# Reshaping an antibody against enoyl-CoA hydratase

Our target is enoyl-CoA hydratase from Psychrobacter.

Target sequence: MTYLAFYIAKQGKALDRIISMIDRSPYSHCELVIKNLGEQRYDCISSSHRDGGLRRKTIHMEPSHWVLIPVMCDIDYAVRWFNRRQNFKYDYLALIRTVIPGFYNPERRLFCSEACADMLELVDPASYGLRKLYKWALDNPAT

Starting antibody Fv, each chain numbered sequentially: VH: QVQLQESGPGLVAPSQSLSITCTVSGFPVNRAEFNWVRQPPGKGLEWLGMIYSDGSTAYNSALKSRLSISKDNSKSQVFLKMNSLHTDDTARYYCARDTRRGIGYWGQGTTLTVSS VL: DIVLTQSPASLSASVGETVTITCRASGNIYKFLAWYQQKQGKSPQLLVYYATNLLDGVPSRFSGSGSGTQYSLKINSLQPDDFGSYYCQHEQRLPLTFGGGTKLEIK

This is the structural model for those sequences.
């Protein structure tokens, strides 16, 4: 079973709340969950500022901090998409230019949701912020 | 119908530079990833590198210092440049497009001979 | 880098025979392995993806198998059109690497 997992901004730090305000959603981050490992641990792919960009990792997801929505996903495609991009680092030159004009550039939030949208084979993944991706997940449930 | 066609100089002297153009039709270049692969005469396939839809690149580490991959979305072209050619660089050079399942579309290739 | 070792490097067989080509990876590639066919003077063509899945239009006499570090391509009841070279290739991470190839010739 695959999910989109959304981190609840109120449970996070000040930066999470700023992202939530700019995106106009209760969320500050998202992950594509490709495997449930049990004990609230999940195998996930997303792009994260804290992790330096696109990464696959195991995340412990407290139910009070995360909302998981089942989605239809071609896991083989998603992992292949990630395998080709494992060398992707965060573009610190572009980020530095963006941060210097404004510290809370929404680019970072868009990165997680854009990566998840692209792995889900959505049309125009760059158009997906957290709010739009969350609404898409609710409208396209895995039955 | 997706088609890829490579064009290059054919014969080049050692220490010179190679430039190969891959002309793509039937698919927007800005929506796909492209690979460069070479094959020396009578030998196997060697992955050289790739360009992602956003224009970022990745290279075979053994050749990274001599390779440059770029594209022009408006002309539907992908480019391979290689500097400091050796006779060992003699090969057929392929441009190939990724699909969701693998490297699914290949050009016919263009032969480069490096000889004095 | 992940190294793929194919065997045999060369194989002679008759039409109607069954052949198996093996590909060994230097590390776990988690079934992210593809097989390509290259006929004399032609470009490679993708046959198998994710170790076992045939691309549309590939005859069912081809089958891929394996996991971890050990993979195989089996061709049942060889046809004249099946002779040529075969390459395995992994997609576990960059750089992508190919096996050394197996040349399948008419006996």
């Amino acid at each position: 079973m695959t999910y989109l997992a959304f981190y609840i901004a109120k449970q996070g730090k000040a930066l999470d709340r700023i992202i939530s305000m700019i995106d106009r959603s209760p969320y500050s981050h998202c992950e594509l969950v490709i495997k449930n490992l049990g004990e609230q641990r999940y195998d996930c792919i997303s792009s994260s500022h804290r992790d330096g960009g696109l990464r696959r990792k195991t995340i412990h997801m407290e139910p009070s901090h995360w909302v998981l929505i089942p989605v239809m996903c071609d896991i083989d495609y998603a992992v292949r998409w990630f395998n080709r991009r494992q060398n992707f680092k965060y573009d610190y030159l572009a980020l530095i230019r963006t941060v210097i004009p404004g510290f809370y550039n929404p680019e970072r939030r868009l990165f997680c949701s854009e990566a998840c949208a692209d792995m889900l084979e959505l049309v125009d993944p760059a158009s997906y912020g957290l709010r739009k991706l969350y609404k898409w997940a609710l409208d396209n449930p895995a039955t | 119908q997706v088609q890829l066609q490579e064009s290059g100089p054919g014969l080049v002297a050692p220490s010179q530079s190679l430039s190969i153009t891959c002309t793509v039709s039937g698919f927007p270049v800005n929506r796909a990833e492209f690979n460069w692969v070479r094959q020396p005469p009578g030998k196997g396939l060697e992955w050289l590198g790739m360009i992602y839809s956003d224009g970022s690149t990745a290279y075979n580490s053994a050749l990274k210092s001599r390779l440059s991959i770029s594209k022009d979305n408006s002309k539907s072209q992908v480019f391979l440049k290689m500097n400091s050619l050796h006779t060992d660089d003699t090969a057929r050079y392929y441009c190939a497009r990724d699909t969701r399942r693998g490297i699914g579309y290949w050009g016919q290739g263009t032969t480069l001979t490096v000889s004095s | 880098d992940i190294v793929l070792t194919q065997s045999p490097a060369s194989l002679s067989a008759s039409v109607g025979e069954t052949v198996t080509i093996t590909c060994r990876a230097s590390g776990n590639i988690y079934k992210f392995l593809a097989w390509y066919q290259q006929k004399q003077g032609k470009s490679p063509q993708l046959l198998v993806y994710y170790a076992t899945n045939l691309l549309d239009g590939v005859p069912s006499r081809f089958s891929g198998s394996g996991s971890g570090t050990q993979y195989s391509l089996k061709i049942n009841s060889l046809q004249p059109d099946d002779f040529g070279s075969y390459y395995c290739q992994h997609e576990q991470r960059l750089p992508l690497t190919f096996g050394g190839g197996t040349k399948l010739e008419i006996k």

Nothing here is measured: every structure and every effect on binding is a computed prediction.

## H:p.Tyr52Ser/H:p.Ser56Ile

We begin in the heavy chain; H: and L: mark the antibody's heavy and light chains, and residues without a prefix are the target's. In CDR-H2, H:Tyr52 hydrogen-bonds to the backbone of Arg84 and rests against Arg84, Arg85 and Phe88, while H:Ser56 grazes Phe88.

For binding to the target, this pair is predicted to be severely detrimental. The mutant finds no reliable position on the target. Losing the broad tyrosine ring is a plausible cause, though the isoleucine may contribute. The starting design remains the current lead.

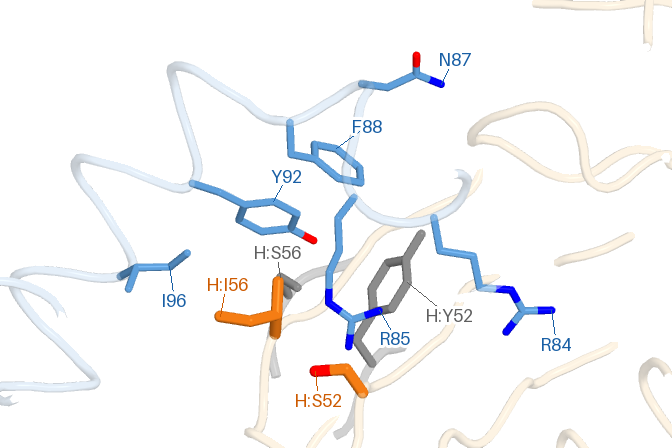
H:p.Tyr52Ser/H:p.Ser56Ile near Arg84, Arg85 and Phe88, with old side chains gray, new ones orange and target residues blue. In every panel, a dashed line is a polar contact in that particular model; the description keeps to bonds found in a majority of the models.

## H:p.Ala58Met/L:p.Tyr50Trp

H:Ala58, in CDR-H2, has no lasting contact, and L:Tyr50, in CDR-L2, lies against Asp76.

With these mutations present, the antibody's predicted grip stays about the same. The tryptophan adds contact with Arg80, and the methionine brushes Asn87 and Arg108. Extra bulk apparently buys little here, and we keep neither.

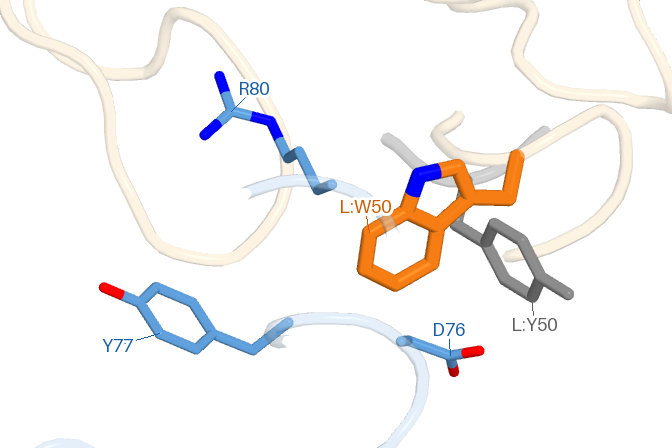
L:p.Tyr50Trp beside Asp76, Tyr77 and Arg80.

## L:p.Phe32Trp/L:p.Tyr50Lys

In CDR-L1, L:Phe32 sits against Val79. L:Tyr50, you recall, meets Asp76.

What follows from this pair? Predicted binding improves. The larger ring of L:Trp32 covers Asp76, Val79 and Arg80 along a target helix, and L:Lys50 forms a salt bridge with Asp76. Either could explain the gain, and both enter the current lead.

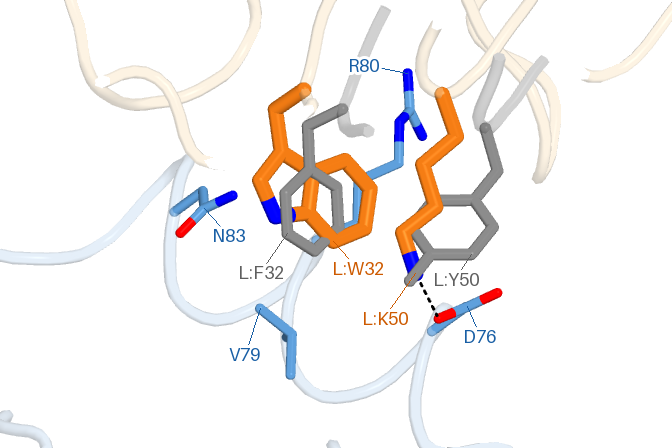
L:p.Phe32Trp/L:p.Tyr50Lys with Asp76, Val79, Arg80 and Asn83.

## H:p.Tyr52Arg/L:p.Leu94Phe

We return to H:Tyr52, against Arg84, Arg85 and Phe88, and also change L:Leu94, which touches Arg84 from CDR-L3.

The prediction is that this pair impairs binding. The arginine keeps the hydrogen bond to Arg84's backbone but brings positive charge close to Arg85, and repulsion may be the cost. L:Phe94 still meets Arg84, although L:Leu96 no longer does. The current lead stands.

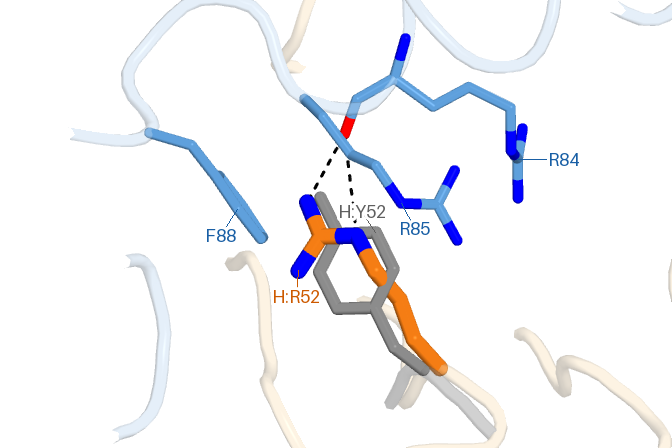
H:p.Tyr52Arg among Arg84, Arg85 and Phe88.

## H:p.Glu33His/H:p.Asp98Ser

Now consider two acids. H:Glu33, in CDR-H1, forms a salt bridge with Arg85, and H:Asp98, in CDR-H3, bridges to Arg80 and Arg84.

For predicted binding, the change is highly detrimental, and no dependable pose emerges. Neither replacement is negatively charged, so this arginine cluster presumably loses partners it needs. We cannot say which acid matters more, and we retain both.

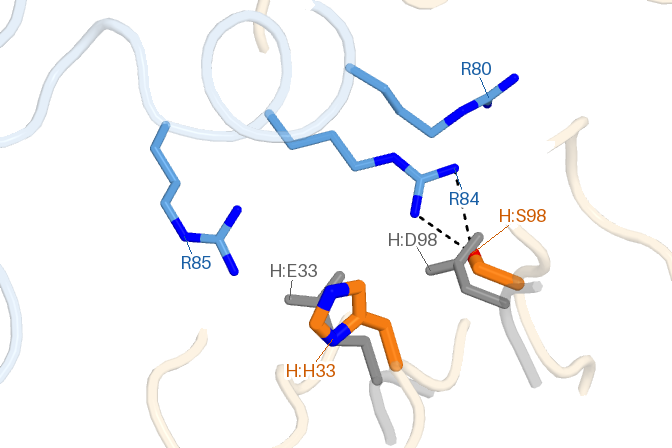
H:p.Glu33His/H:p.Asp98Ser with Arg80, Arg84 and Arg85.

## H:p.Ala58Asp/H:p.Arg101Ile

H:Ala58 still has no steady partner, and H:Arg101, in CDR-H3, only skims Arg80.

Provided both mutations are present, the hold is expected to tighten. H:Asp58 forms a salt bridge with Arg108, the backbone of H:Thr57 bonds to that same arginine, and H:Ser56 settles against Glu107. Charge may supply what methionine could not. H:Ile101 hardly touches Arg80, but removing a positive charge there could also help. This becomes the current lead.

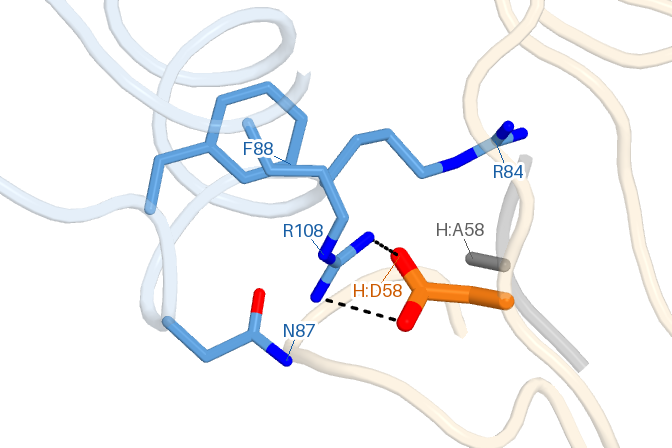
H:p.Ala58Asp with Asn87, Phe88 and Arg108.

## H:p.Ser56Gly/H:p.Asp98Leu

H:Ser56 now nestles against Glu107 and Arg108, while H:Asp98 pairs with Arg80 and Arg84.

Here the consequence is that computed binding worsens sharply. The glycine barely reaches Glu107. The leucine leans on Arg84 but cannot form salt bridges, and L:Glu91 loses its own bridge to Arg84. Both mutants lacking H:Asp98 fare badly, which suggests its charge matters, though neither changes it alone. We discard the pair.

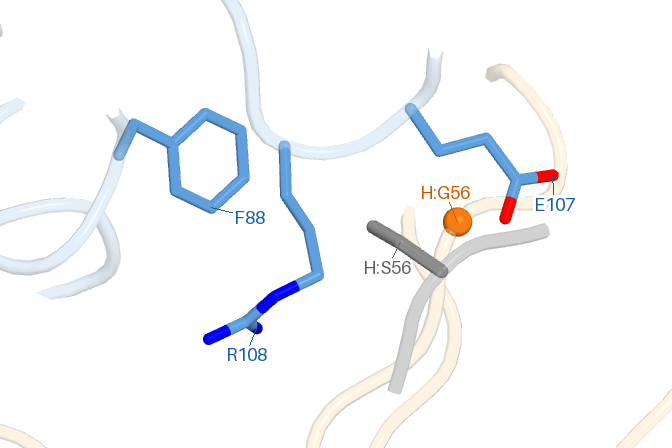
H:p.Ser56Gly near Phe88, Glu107 and Arg108.

## H:p.Arg100Leu/L:p.Leu96Ile

From CDR-H3, H:Arg100 forms salt bridges with Asp74 and Glu121 and lies along Tyr77. L:Leu96, in CDR-L3, contacts Arg84.

This pair is predicted to impair binding greatly. L:Ile96 preserves the Arg84 contact, and H:Leu100 still meets Tyr77, but the bridges are gone. The likely lesson is that this acidic patch needs a positive partner as well as a hydrocarbon surface. The current lead is unchanged.

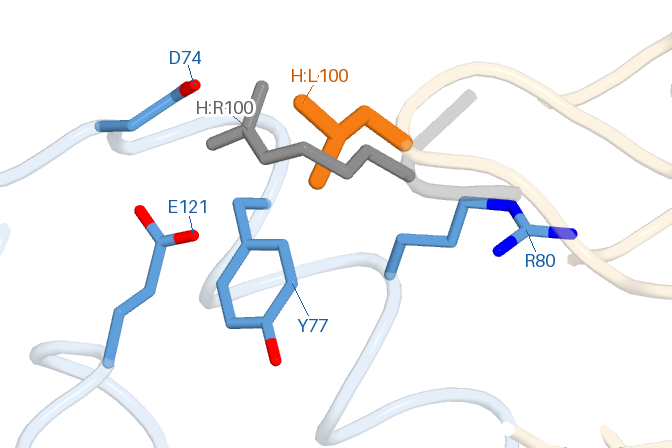
H:p.Arg100Leu with Asp74, Tyr77, Arg80 and Glu121.

## H:p.Asp54Ser/H:p.Gly102Asn

H:Asp54, in CDR-H2, lightly touches Glu107 and Arg108. H:Gly102, in CDR-H3, just reaches Arg80.

For binding, these mutations are modelled as beneficial. H:Ser54 makes little contact, but it removes a negative charge near Glu107, perhaps easing repulsion. H:Asn102 hydrogen-bonds to Arg80 through its backbone, and H:Ser56 now hydrogen-bonds to Arg108. We carry both mutations forward without knowing how to divide the credit.

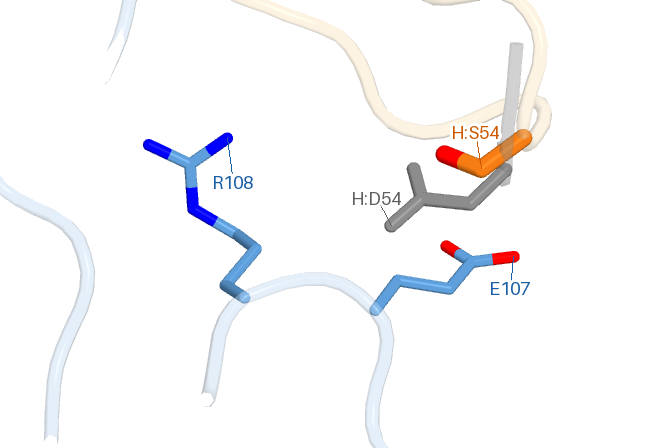
H:p.Asp54Ser beside Glu107 and Arg108.

## H:p.Asn102Trp/L:p.Leu96Gln

H:Asn102 has that backbone bond to Arg80, and L:Leu96 by now only grazes Arg84.

With this pair in place, the predicted hold loosens. The glutamine stays just as marginal, while the tryptophan loses the bond and scarcely touches Arg80. A bulky residue may disturb the loop, although the backbone of H:Ile101 picks up a bond to Arg80, so the contacts explain this only partly. Neither mutation stays.

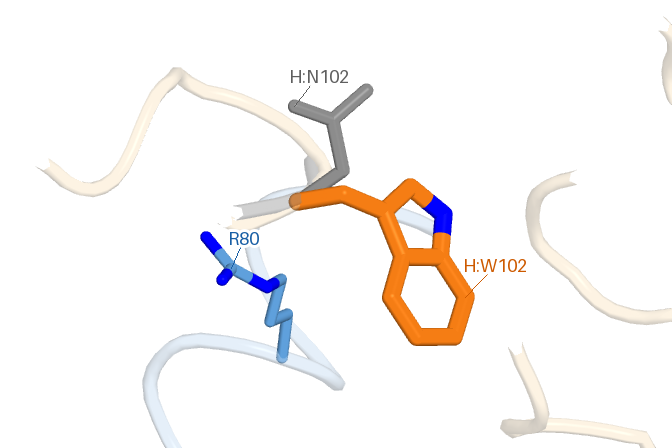
H:p.Asn102Trp near Arg80.

## H:p.Ser54Gly/L:p.Lys50Ile/L:p.Gln92Leu

H:Ser54 brushes Glu107, L:Lys50 has its salt bridge with Asp76, and L:Gln92, in CDR-L3, bonds to Gln86 through its backbone.

Taking these together, we find that predicted binding improves. The backbones of H:Gly54, H:Gly55 and H:Ser56 now all hydrogen-bond to Glu107, and H:Tyr52 reaches it too. Glycine's flexibility may let the loop curl around that acid. L:Leu92 keeps the backbone bond, which needs no particular side chain. L:Ile50 still rests on Asp76, and the lost salt bridge appears dispensable in this combination. All three join the current lead.

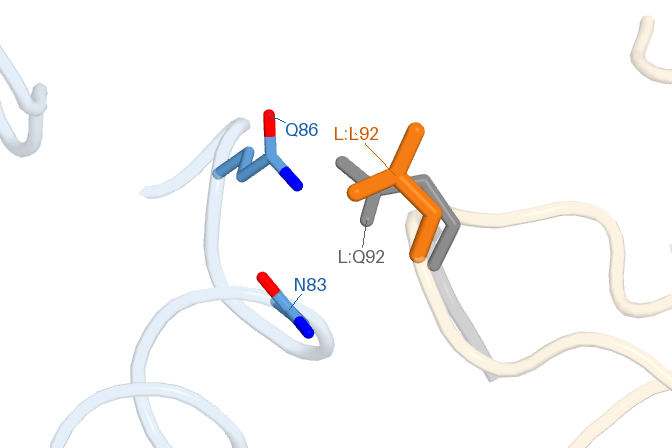
L:p.Gln92Leu beside Asn83 and Gln86.

## H:p.Tyr52Val/H:p.Thr99Leu

H:Tyr52 now lies against Arg85, Phe88 and Glu107, still bonded to Arg84's backbone. In CDR-H3, the backbone of H:Thr99 bonds to Arg80.

We get a prediction of badly impaired binding, with no trustworthy pose. Valine has neither tyrosine's reach nor its hydroxyl, a plausible reason, though the leucine could also upset CDR-H3. We keep the current lead.

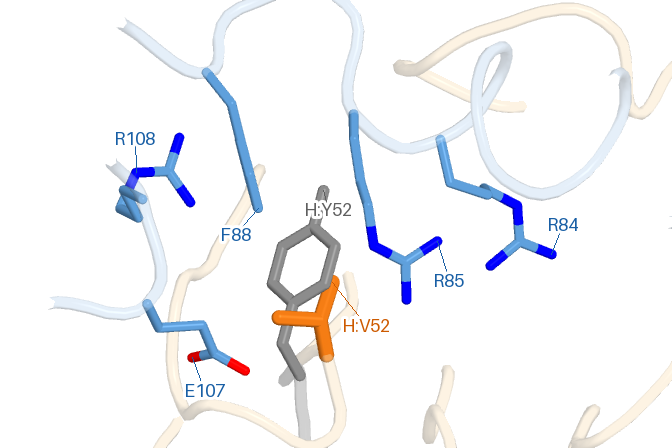
H:p.Tyr52Val laid onto the earlier design's pose, with Arg84, Arg85, Phe88 and Glu107.

## H:p.Asn35Ser/H:p.Tyr52Trp/H:p.Asn102Arg

H:Asn35, in CDR-H1, makes faint contact with Arg84. H:Tyr52 spans Arg84, Arg85, Phe88 and Glu107, and H:Asn102 bonds to Arg80.

For binding, the computed effect is strongly detrimental. The antibody shifts, placing H:Trp52 against Tyr77, Trp81 and Arg84, while neither H:Ser35 nor H:Arg102 holds a contact. H:Glu33 trades Arg85 for Arg80, and H:Gly54 and H:Gly55 release Glu107. Perhaps an aromatic ring alone cannot reproduce tyrosine's fit, but any of these mutations could drive the shift. We adopt none.

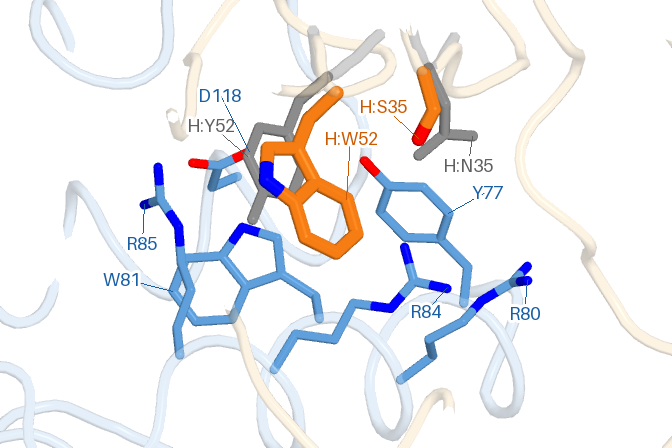
H:p.Tyr52Trp/H:p.Asn35Ser, with the old binder laid onto the new pose, near Tyr77, Trp81 and Arg84.

## H:p.Tyr52Leu/L:p.Leu92Phe

H:Tyr52 has the same partners as before, and L:Leu92 has its backbone bond to Gln86.

Given these mutations, the hold is expected to loosen drastically. The pose moves again: H:Leu52 keeps only Arg85, and L:Phe92 gives up Gln86 to skim Asn83 and Arg84. The CDR-H2 backbone lets go of Glu107, and new bonds to Asp118 and Asp124 apparently fail to compensate. Hydrophobicity alone seems insufficient at H:52, though the phenylalanine may share the blame. The current lead stays.

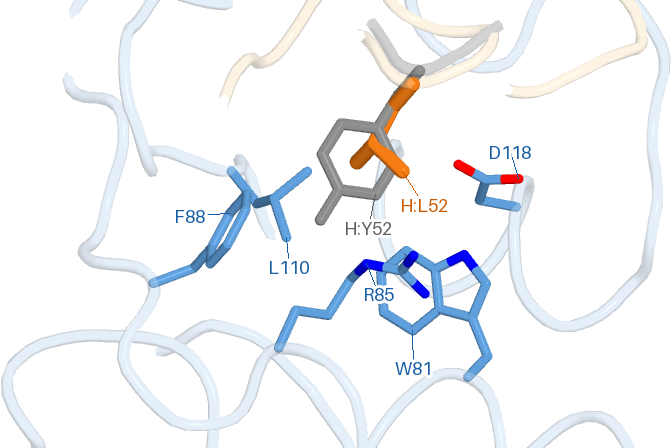
H:p.Tyr52Leu, with the old binder laid onto the new pose, near Arg85, Phe88 and Asp118.

## What this target wants

Our best design carries H:p.Asp54Gly/H:p.Ala58Asp/H:p.Arg101Ile/H:p.Gly102Asn/L:p.Phe32Trp/L:p.Tyr50Ile/L:p.Gln92Leu. It is predicted to bind far better than the start, with a confidently modelled interface.

Its sequence is: VH: QVQLQESGPGLVAPSQSLSITCTVSGFPVNRAEFNWVRQPPGKGLEWLGMIYSGGSTDYNSALKSRLSISKDNSKSQVFLKMNSLHTDDTARYYCARDTRINIGYWGQGTTLTVSS VL: DIVLTQSPASLSASVGETVTITCRASGNIYKWLAWYQQKQGKSPQLLVYIATNLLDGVPSRFSGSGSGTQYSLKINSLQPDDFGSYYCQHELRLPLTFGGGTKLEIK

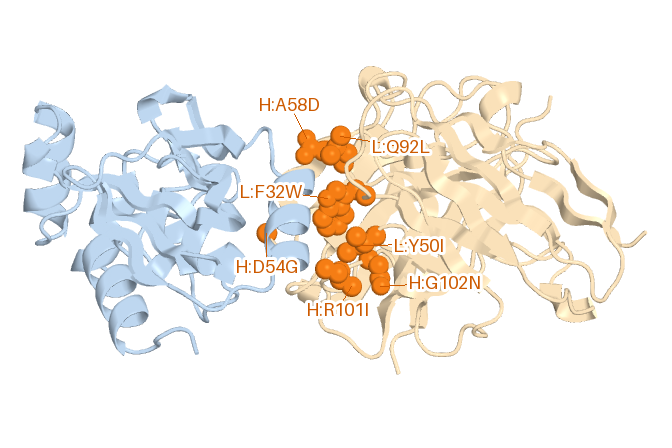
The whole final complex, target pale blue and antibody pale orange, with side chains that differ from the start as orange spheres.

So what do the predictions favor? First, matching charges: acids at H:33, H:98 and L:91 for Arg80, Arg84 and Arg85, aspartate at H:58 for Arg108, and arginine at H:100 for Asp74 and Glu121.

Second, they favor shape. Tyrosine at H:52 combines a flat ring with a hydrogen bond to Arg84's backbone, and tryptophan at L:32 covers the helix around Val79. Glycine at H:54 appears to help the backbone cradle Glu107, while H:Ile101 and H:Asn102 offer backbone bonds to Arg80. L:50 accepts varied side chains against Asp76.

Because mutations always come in groups here, these individual roles remain inferences. Still, the predictions argue against replacing H:Tyr52, stripping the charges that form the heavy chain's salt bridges, or putting a bulky residue at H:102.